Interviewer: One leucine stands out at this site: a greasy side chain on a loop, with charged and polar neighbours all around. It belongs to a DUF2622 domain-containing protein from Enterobacterales, and the binder is a 65-residue miniprotein. Here are the two chains.
Target: MPEFTVRVELSDPENADYVLLTQKMEKEGFKKEINGLKGKYILPLAEFNYHTETKGHKEVIELAFSIAEKITLNPAILVTEVKNRAWKGLERL
Starting binder: DNPDELLWATFIIRDRNGRVVSTPRSKRGMTRAELEAARERFLEDYEEAYGPVEIILLPRPVAAQ

Predicted structure:
Amino acid sequence: MPEFTVRVELSDPENADYVLLTQKMEKEGFKKEINGLKGKYILPLAEFNYHTETKGHKEVIELAFSIAEKITLNPAILVTEVKNRAWKGLERL
Amino acid sequence: DNPDELLWATFIIRDRNGRVVSTPRSKRGMTRAELEAARERFLEDYEEAYGPVEIILLPRPVAAQ
């Protein structure tokens, strides 16, 4: 099953509403969590995981961009299809 | 006047207590129509989250001076 890491940069990051971004992204199936060996971990601010059987990276970025545009101007978004990921220092649920 | 004029823009969005909750800022020139459409989107989504909000638009022409 394809997985994507999605990073969203809102304009003026010091005053951007990343809580609102997270709420809106989660309503559309983007998750702030990833599964590790010892349970679930919370992704860094402005990063999400997305599983899809039907979308490629170009469709995922269009969806994320449309969400971010509801709360900011000209968001910058990077979508990466996951082969392998490693992390250190993430908070556990 | 000129619908094709490009503007730099900052929105300042305040909650009912006057606290700034967001300052969306353009990263490219935008037309006045694009900015008004953005204002409508912000109003809907920020009011859903915070209740009544104040949204201030601070535009500046790209080709200033």
What meets that leucine?

Designer: It is the target's Leu73, and the binder's Phe11, Met30 and Phe42 all rest against it. Phe42, on the binder's first helix, also covers the target's Lys70, Ile71 and Thr72. Nearby on that helix, Tyr46 sits on the target's Leu20 and Ile71, while Asp45 pairs with its Lys24. A binder loop, roughly residues 20 to 30, runs along the target's Ser11 to Asn15 and reaches Asn74. All these structures and binding effects are computed, not measured, and may be mistaken. The starting design is the first incumbent.

Interviewer: Begin in that loop. Could p.Pro24Val cost the binder some of its grip on the target?

Designer: No, the predicted grip stays about as before, so the incumbent stays. Pro24 touches the target's Thr72. Val24 keeps that contact and adds Leu73, a sensible neighbour for a greasy side chain, but the extra contact brings no clear predicted gain.

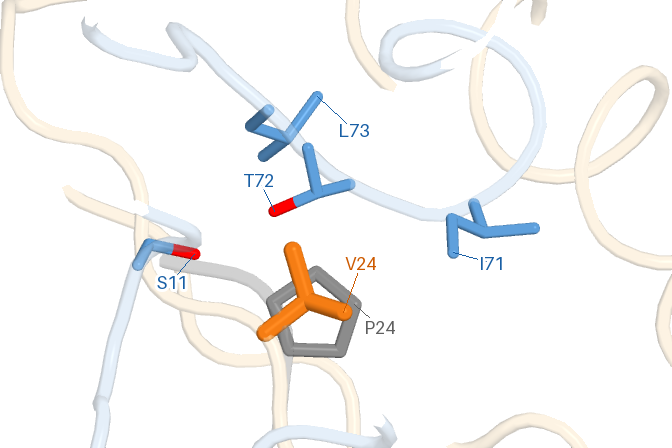
p.Pro24Val in close-up, with the old side chain gray, the new one orange and the target's Ser11, Ile71, Thr72 and Leu73 blue. These views use one predicted model apiece and draw its polar contacts as dashes; only those that persist from model to model count as bonds in the text.

Interviewer: I'd be much obliged if you could tell me whether p.Val21Ile improves the affinity of this binder for the target.

Designer: Yes, predicted affinity improves, and this mutant becomes the incumbent. The contacts don't say why. Val21, in the same loop, only grazes the target's Asn15, Ala16 and Asp17, and Ile21 grazes just Asn15 and Asp17.

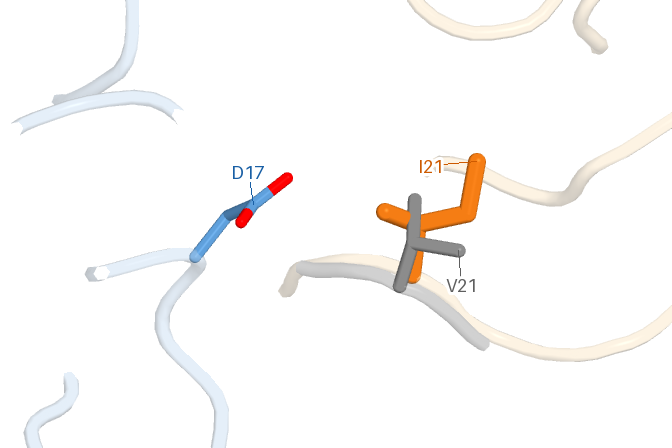
p.Val21Ile in close-up, beside the target's Asp17.

Interviewer: Next, a double mutant: is the p.Lys27Ser and p.Tyr46Ile variant going to bind the target worse?

Designer: Yes, far worse by prediction, and the incumbent stays. Lys27, in the loop, lies against the target's Ser11 and Asn74, and its backbone hydrogen-bonds to Asn74. Tyr46 covers Leu20 and Ile71, and its side chain hydrogen-bonds to the backbone of Ile71. The model can't place either replacement reliably. Both new side chains are smaller, which may matter, but the pair can't tell us which substitution does the harm.

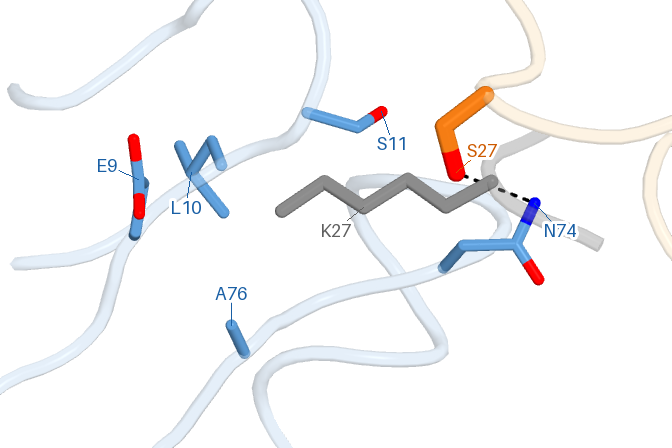
p.Lys27Ser, one half of the double mutant, near the target's Glu9, Leu10, Ser11, Asn74 and Ala76.

Interviewer: Another pair: could p.Val20Phe with p.Ala38Leu cost the binder some of its grip on the target?

Designer: Yes, the predicted grip loosens greatly, and the incumbent stays. Val20, in the loop, just brushes the target's Asn15, and Ala38, on the helix, just brushes Leu73. Both replacements are bulkier, so crowding is a possible reason, but neither gets a trustworthy position and the blame can't be divided.

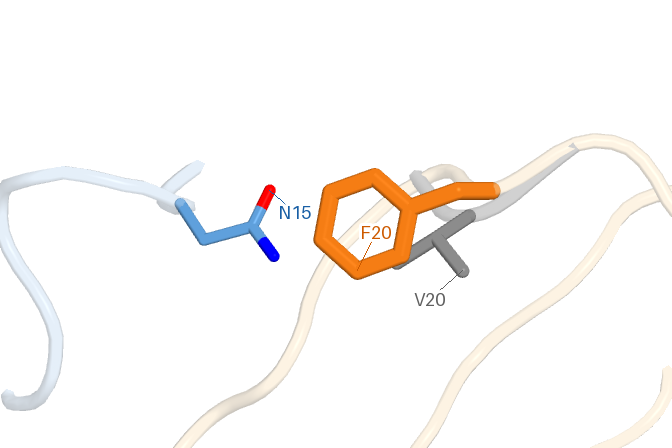
p.Val20Phe, laid onto the earlier design's pose, near the target's Asn15.

Interviewer: Back to position 21. I'd be much obliged if you could tell me whether p.Ile21Phe improves affinity for the target.

Designer: No, predicted affinity drops sharply, and the incumbent stays. Ile21 makes only light contact with the target's Asn15 and Asp17, and the model has no dependable placement for Phe21. The larger aromatic ring may simply be too big here, where the step from valine to isoleucine is tolerated.

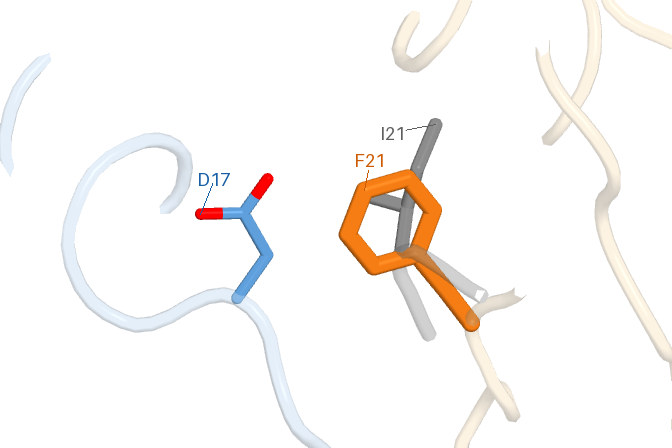
p.Ile21Phe, laid onto the earlier design's pose, near the target's Asp17.

Interviewer: Is the p.Tyr46Arg variant going to bind the target worse?

Designer: Yes, far worse by prediction, so Tyr46 stays in the incumbent. The tyrosine's contacts with the target's Leu20 and Ile71 are the ones at stake. Arg46 has no reliable modelled position, so the contacts can't show what goes wrong.

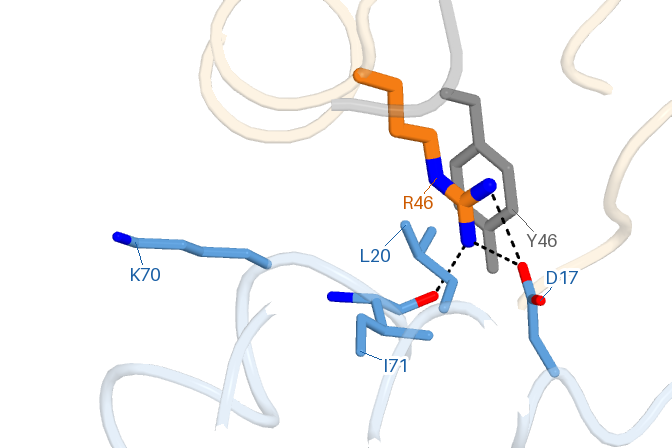
p.Tyr46Arg in close-up, with the target's Asp17, Leu20, Lys70 and Ile71.

Interviewer: Could p.Leu43Arg, on the same helix, cost the binder some of its grip on the target?

Designer: Yes, the predicted grip loosens greatly, and the incumbent stays. Yet neither Leu43 nor Arg43 holds any steady contact with the target. Elsewhere, the binder's Thr23 comes off the target's Asn15 and Ala49 comes off Leu20, while Tyr46 gains Asp17. Those shifts don't clearly account for so large a loss.

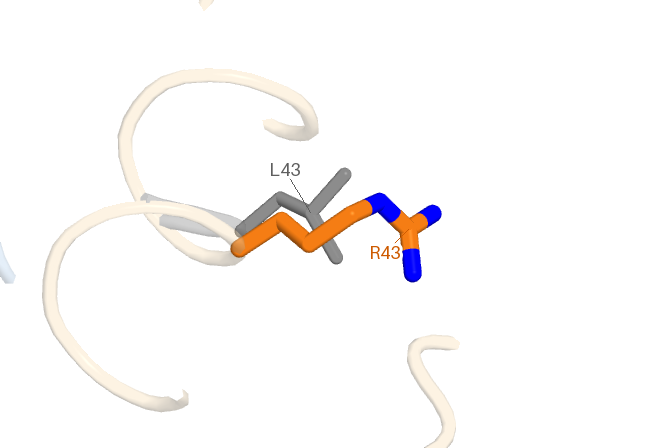
p.Leu43Arg in close-up, where no target residue is near enough to be drawn.

Interviewer: I'd be much obliged if you could tell me whether p.Lys27Leu improves the binder's affinity.

Designer: No, predicted affinity drops sharply, and the incumbent keeps Lys27. That lysine sits against the target's Ser11 and Asn74, and Leu27 can't be placed with confidence. Here the substitution stands alone, so the loss belongs to this position. Leucine lacks lysine's positive charge, which probably matters in such polar surroundings.

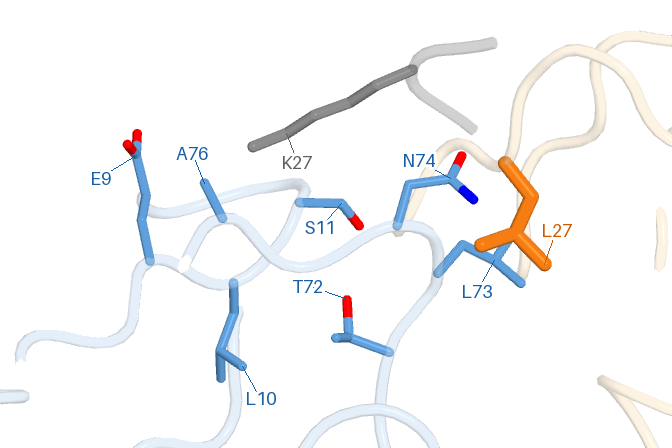
p.Lys27Leu, laid onto the earlier design's pose, among the target's Glu9, Leu10, Ser11, Thr72, Leu73, Asn74 and Ala76.

Interviewer: Is the p.Ala9Val variant going to bind the target worse?

Designer: No, about equally by prediction, and the incumbent stays. Residue 9, on the binder's first strand, lightly touches the target's Leu73 with either side chain. Tyr46 also picks up a contact with Asp17, with no clear predicted benefit.

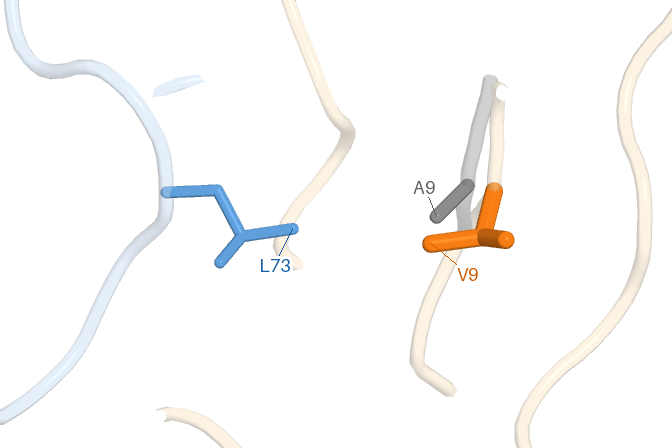
p.Ala9Val in close-up, beside the target's Leu73.

Interviewer: Now the large aromatic on the helix. Could p.Phe42Leu cost the binder some of its grip on the target?

Designer: Yes, the predicted grip loosens greatly, and the incumbent keeps Phe42. The phenylalanine spans the target's Lys70, Ile71, Thr72 and Leu73. Leu42 is greasy too, but smaller and without the ring, which may be why the model finds it no settled place.

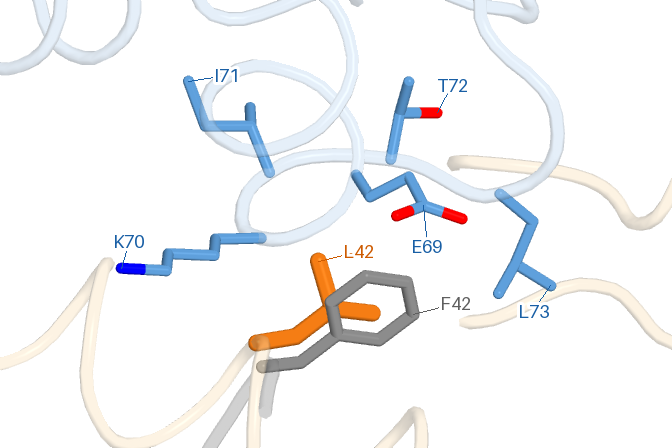
p.Phe42Leu in close-up, with the target's Glu69, Lys70, Ile71, Thr72 and Leu73.

Interviewer: I'd be much obliged if you could tell me whether p.Tyr46His together with p.Ala49Gly improves affinity for the target.

Designer: No, predicted affinity drops sharply, and the incumbent stays. Tyr46 and Ala49 both rest on the target's Leu20, and Tyr46 also holds Ile71. Neither His46 nor Gly49 is placed reliably. Both are smaller than what they replace, so lost cover over Leu20 is a plausible cause, but the two effects can't be separated.

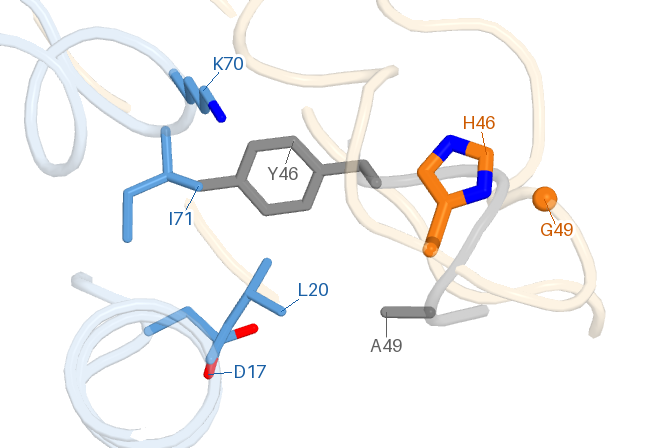
p.Tyr46His and p.Ala49Gly, laid onto the earlier design's pose, near the target's Asp17, Leu20, Lys70 and Ile71.

Interviewer: Position 42 again: is the p.Phe42Ile variant going to bind the target worse?

Designer: Yes, worse by prediction, and the incumbent stays. Ile42 still touches the target's Lys70 and Thr72 but loses Ile71 and Leu73, the two greasy partners. The smaller side chain probably covers too little. In the loop, Val20 gains Asn15 and Ser22 gains a hydrogen bond to Asp12, but these don't make up for it in the prediction.

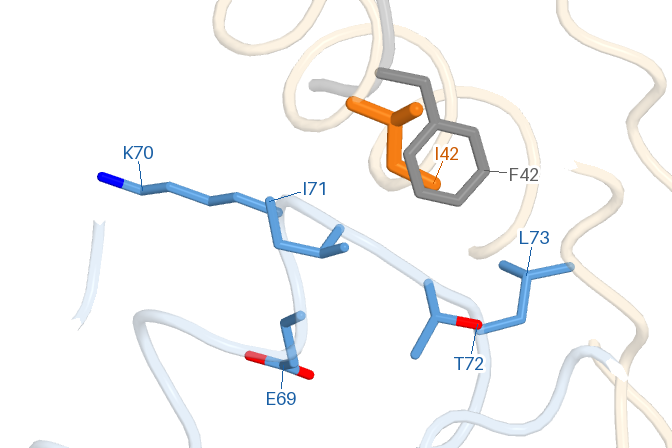
p.Phe42Ile in close-up, with the target's Glu69, Lys70, Ile71, Thr72 and Leu73.

Interviewer: Could p.Pro24Leu cost the binder some of its grip on the target?

Designer: Yes, the predicted grip loosens greatly, and the incumbent keeps Pro24. Leu24 touches the target's Thr72 and Leu73, just as Val24 does, so its own contacts aren't the problem. Around it, Thr23 loses its hydrogen bond to Asp12 and its contact with Asn15, and Arg28 loses its backbone hydrogen bond to Asn74. Leucine's extra bulk may be disturbing the loop.

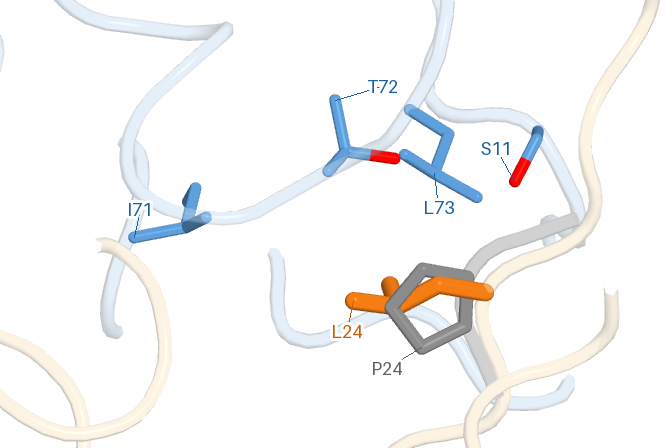
p.Pro24Leu in close-up, near the target's Ser11, Ile71, Thr72 and Leu73.

Interviewer: I'd be much obliged if you could tell me whether p.Leu35Val, on the helix, improves affinity for the target.

Designer: No, predicted affinity drops, and the incumbent stays. Leu35 lightly touches the target's Leu73, and the shorter Val35 doesn't steadily reach it. Losing that small greasy contact may be part of the reason.

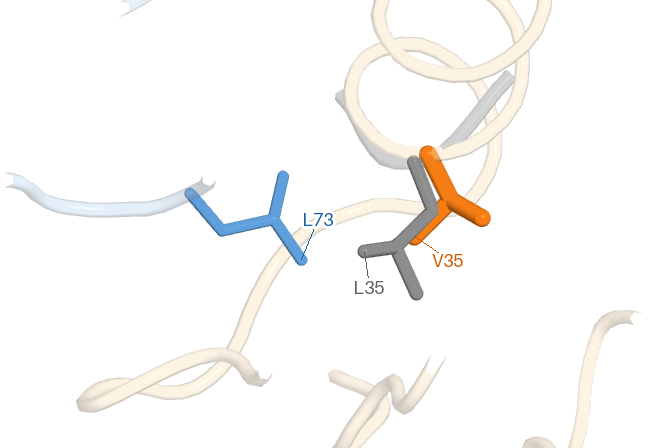
p.Leu35Val in close-up, beside the target's Leu73.

Interviewer: Is the variant with p.Asp45Ala and p.Tyr46Arg going to bind the target worse?

Designer: No, better by prediction, and this mutant becomes the incumbent. Asp45 gives up its salt bridge with the target's Lys24, though Ala45 still touches Lys70. Arg46 keeps Leu20 and Ile71, hydrogen-bonds to the backbone of Lys70 and Ile71, and forms a salt bridge with Asp17. Arg46 beside Asp45 is predicted to be far worse, so the setting matters. Perhaps removing the neighbouring negative charge frees the arginine for the target, but p.Asp45Ala alone is untested.

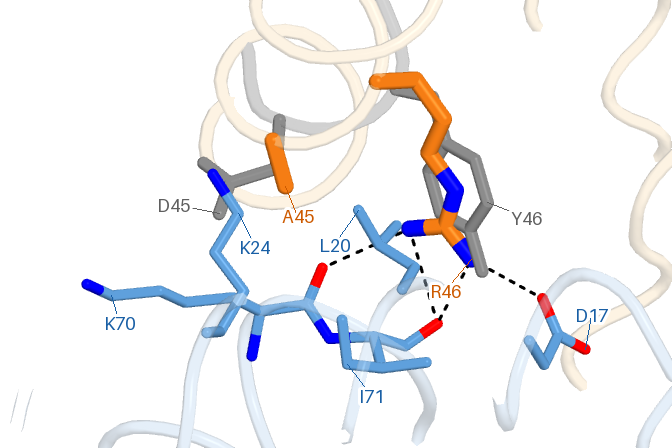
p.Asp45Ala and p.Tyr46Arg in close-up, with the target's Asp17, Leu20, Lys24, Lys70 and Ile71.

Interviewer: Could p.Leu43Arg, now on this new incumbent, cost the binder some of its grip on the target?

Designer: No, the predicted grip tightens, and this mutant becomes the incumbent. Arg43 still has no steady contact with the target. In the loop, Ser22 swaps a hydrogen bond with Asp17 for one with Asp12, and Thr23 gains hydrogen bonds to Asp12 and to the backbone of Glu14, while Arg25 loses its salt bridge with Asp12. The same substitution is predicted to be far worse before positions 45 and 46 change, and the contacts don't explain the reversal.

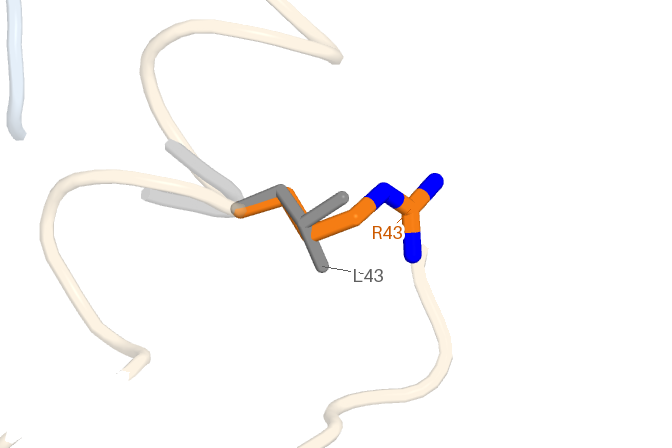
p.Leu43Arg on the newer background, again with no target residue near enough to be drawn.

Interviewer: So which design finishes as the overall best?

Designer: This last one, carrying p.Val21Ile, p.Leu43Arg, p.Asp45Ala and p.Tyr46Arg. It is predicted to bind far better than the starting design.
Final binder: DNPDELLWATFIIRDRNGRVISTPRSKRGMTRAELEAARERFREAREEAYGPVEIILLPRPVAAQ

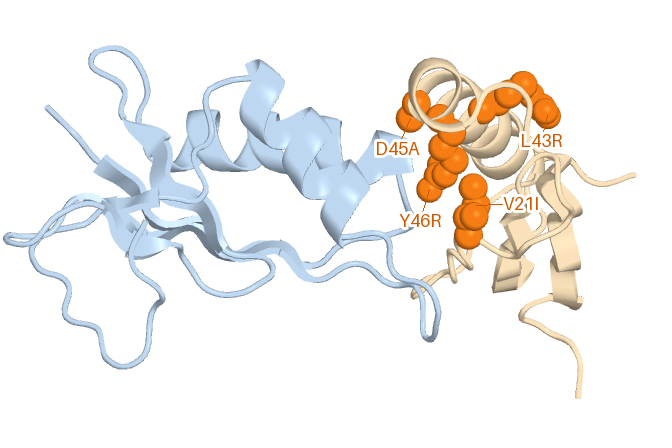
The whole final complex, target pale blue and binder pale orange, with the side chains that differ from the start shown as orange spheres.

Interviewer: What, then, does this target want from a binder?

Designer: The predictions favor a large aromatic at position 42, laid across the target's Lys70 to Leu73; leucine and isoleucine both fall short. They favor lysine at 27, which in the final model also pairs with the target's Glu9. Leucine fails there, and serine is seen only in a losing pair. Leucine suits 35 better than valine does.

In the loop, isoleucine is favored at 21 and phenylalanine is to be avoided. Position 24 accepts proline or valine, but not leucine. Position 9 takes alanine or valine equally well.

Positions 45 and 46 are best treated together: alanine with arginine is favored, arginine beside Asp45 is not. Isoleucine and histidine at 46 look poor, but only in company with other substitutions. Arginine at 43 helps only on that later background. Bulk at 20 and 38 together is also best avoided, though which one hurts is unknown.

Phe11, Met30, Arg41, Glu48 and Tyr50 touch the target in the final model too, but no substitution tests them, so their worth remains an open question.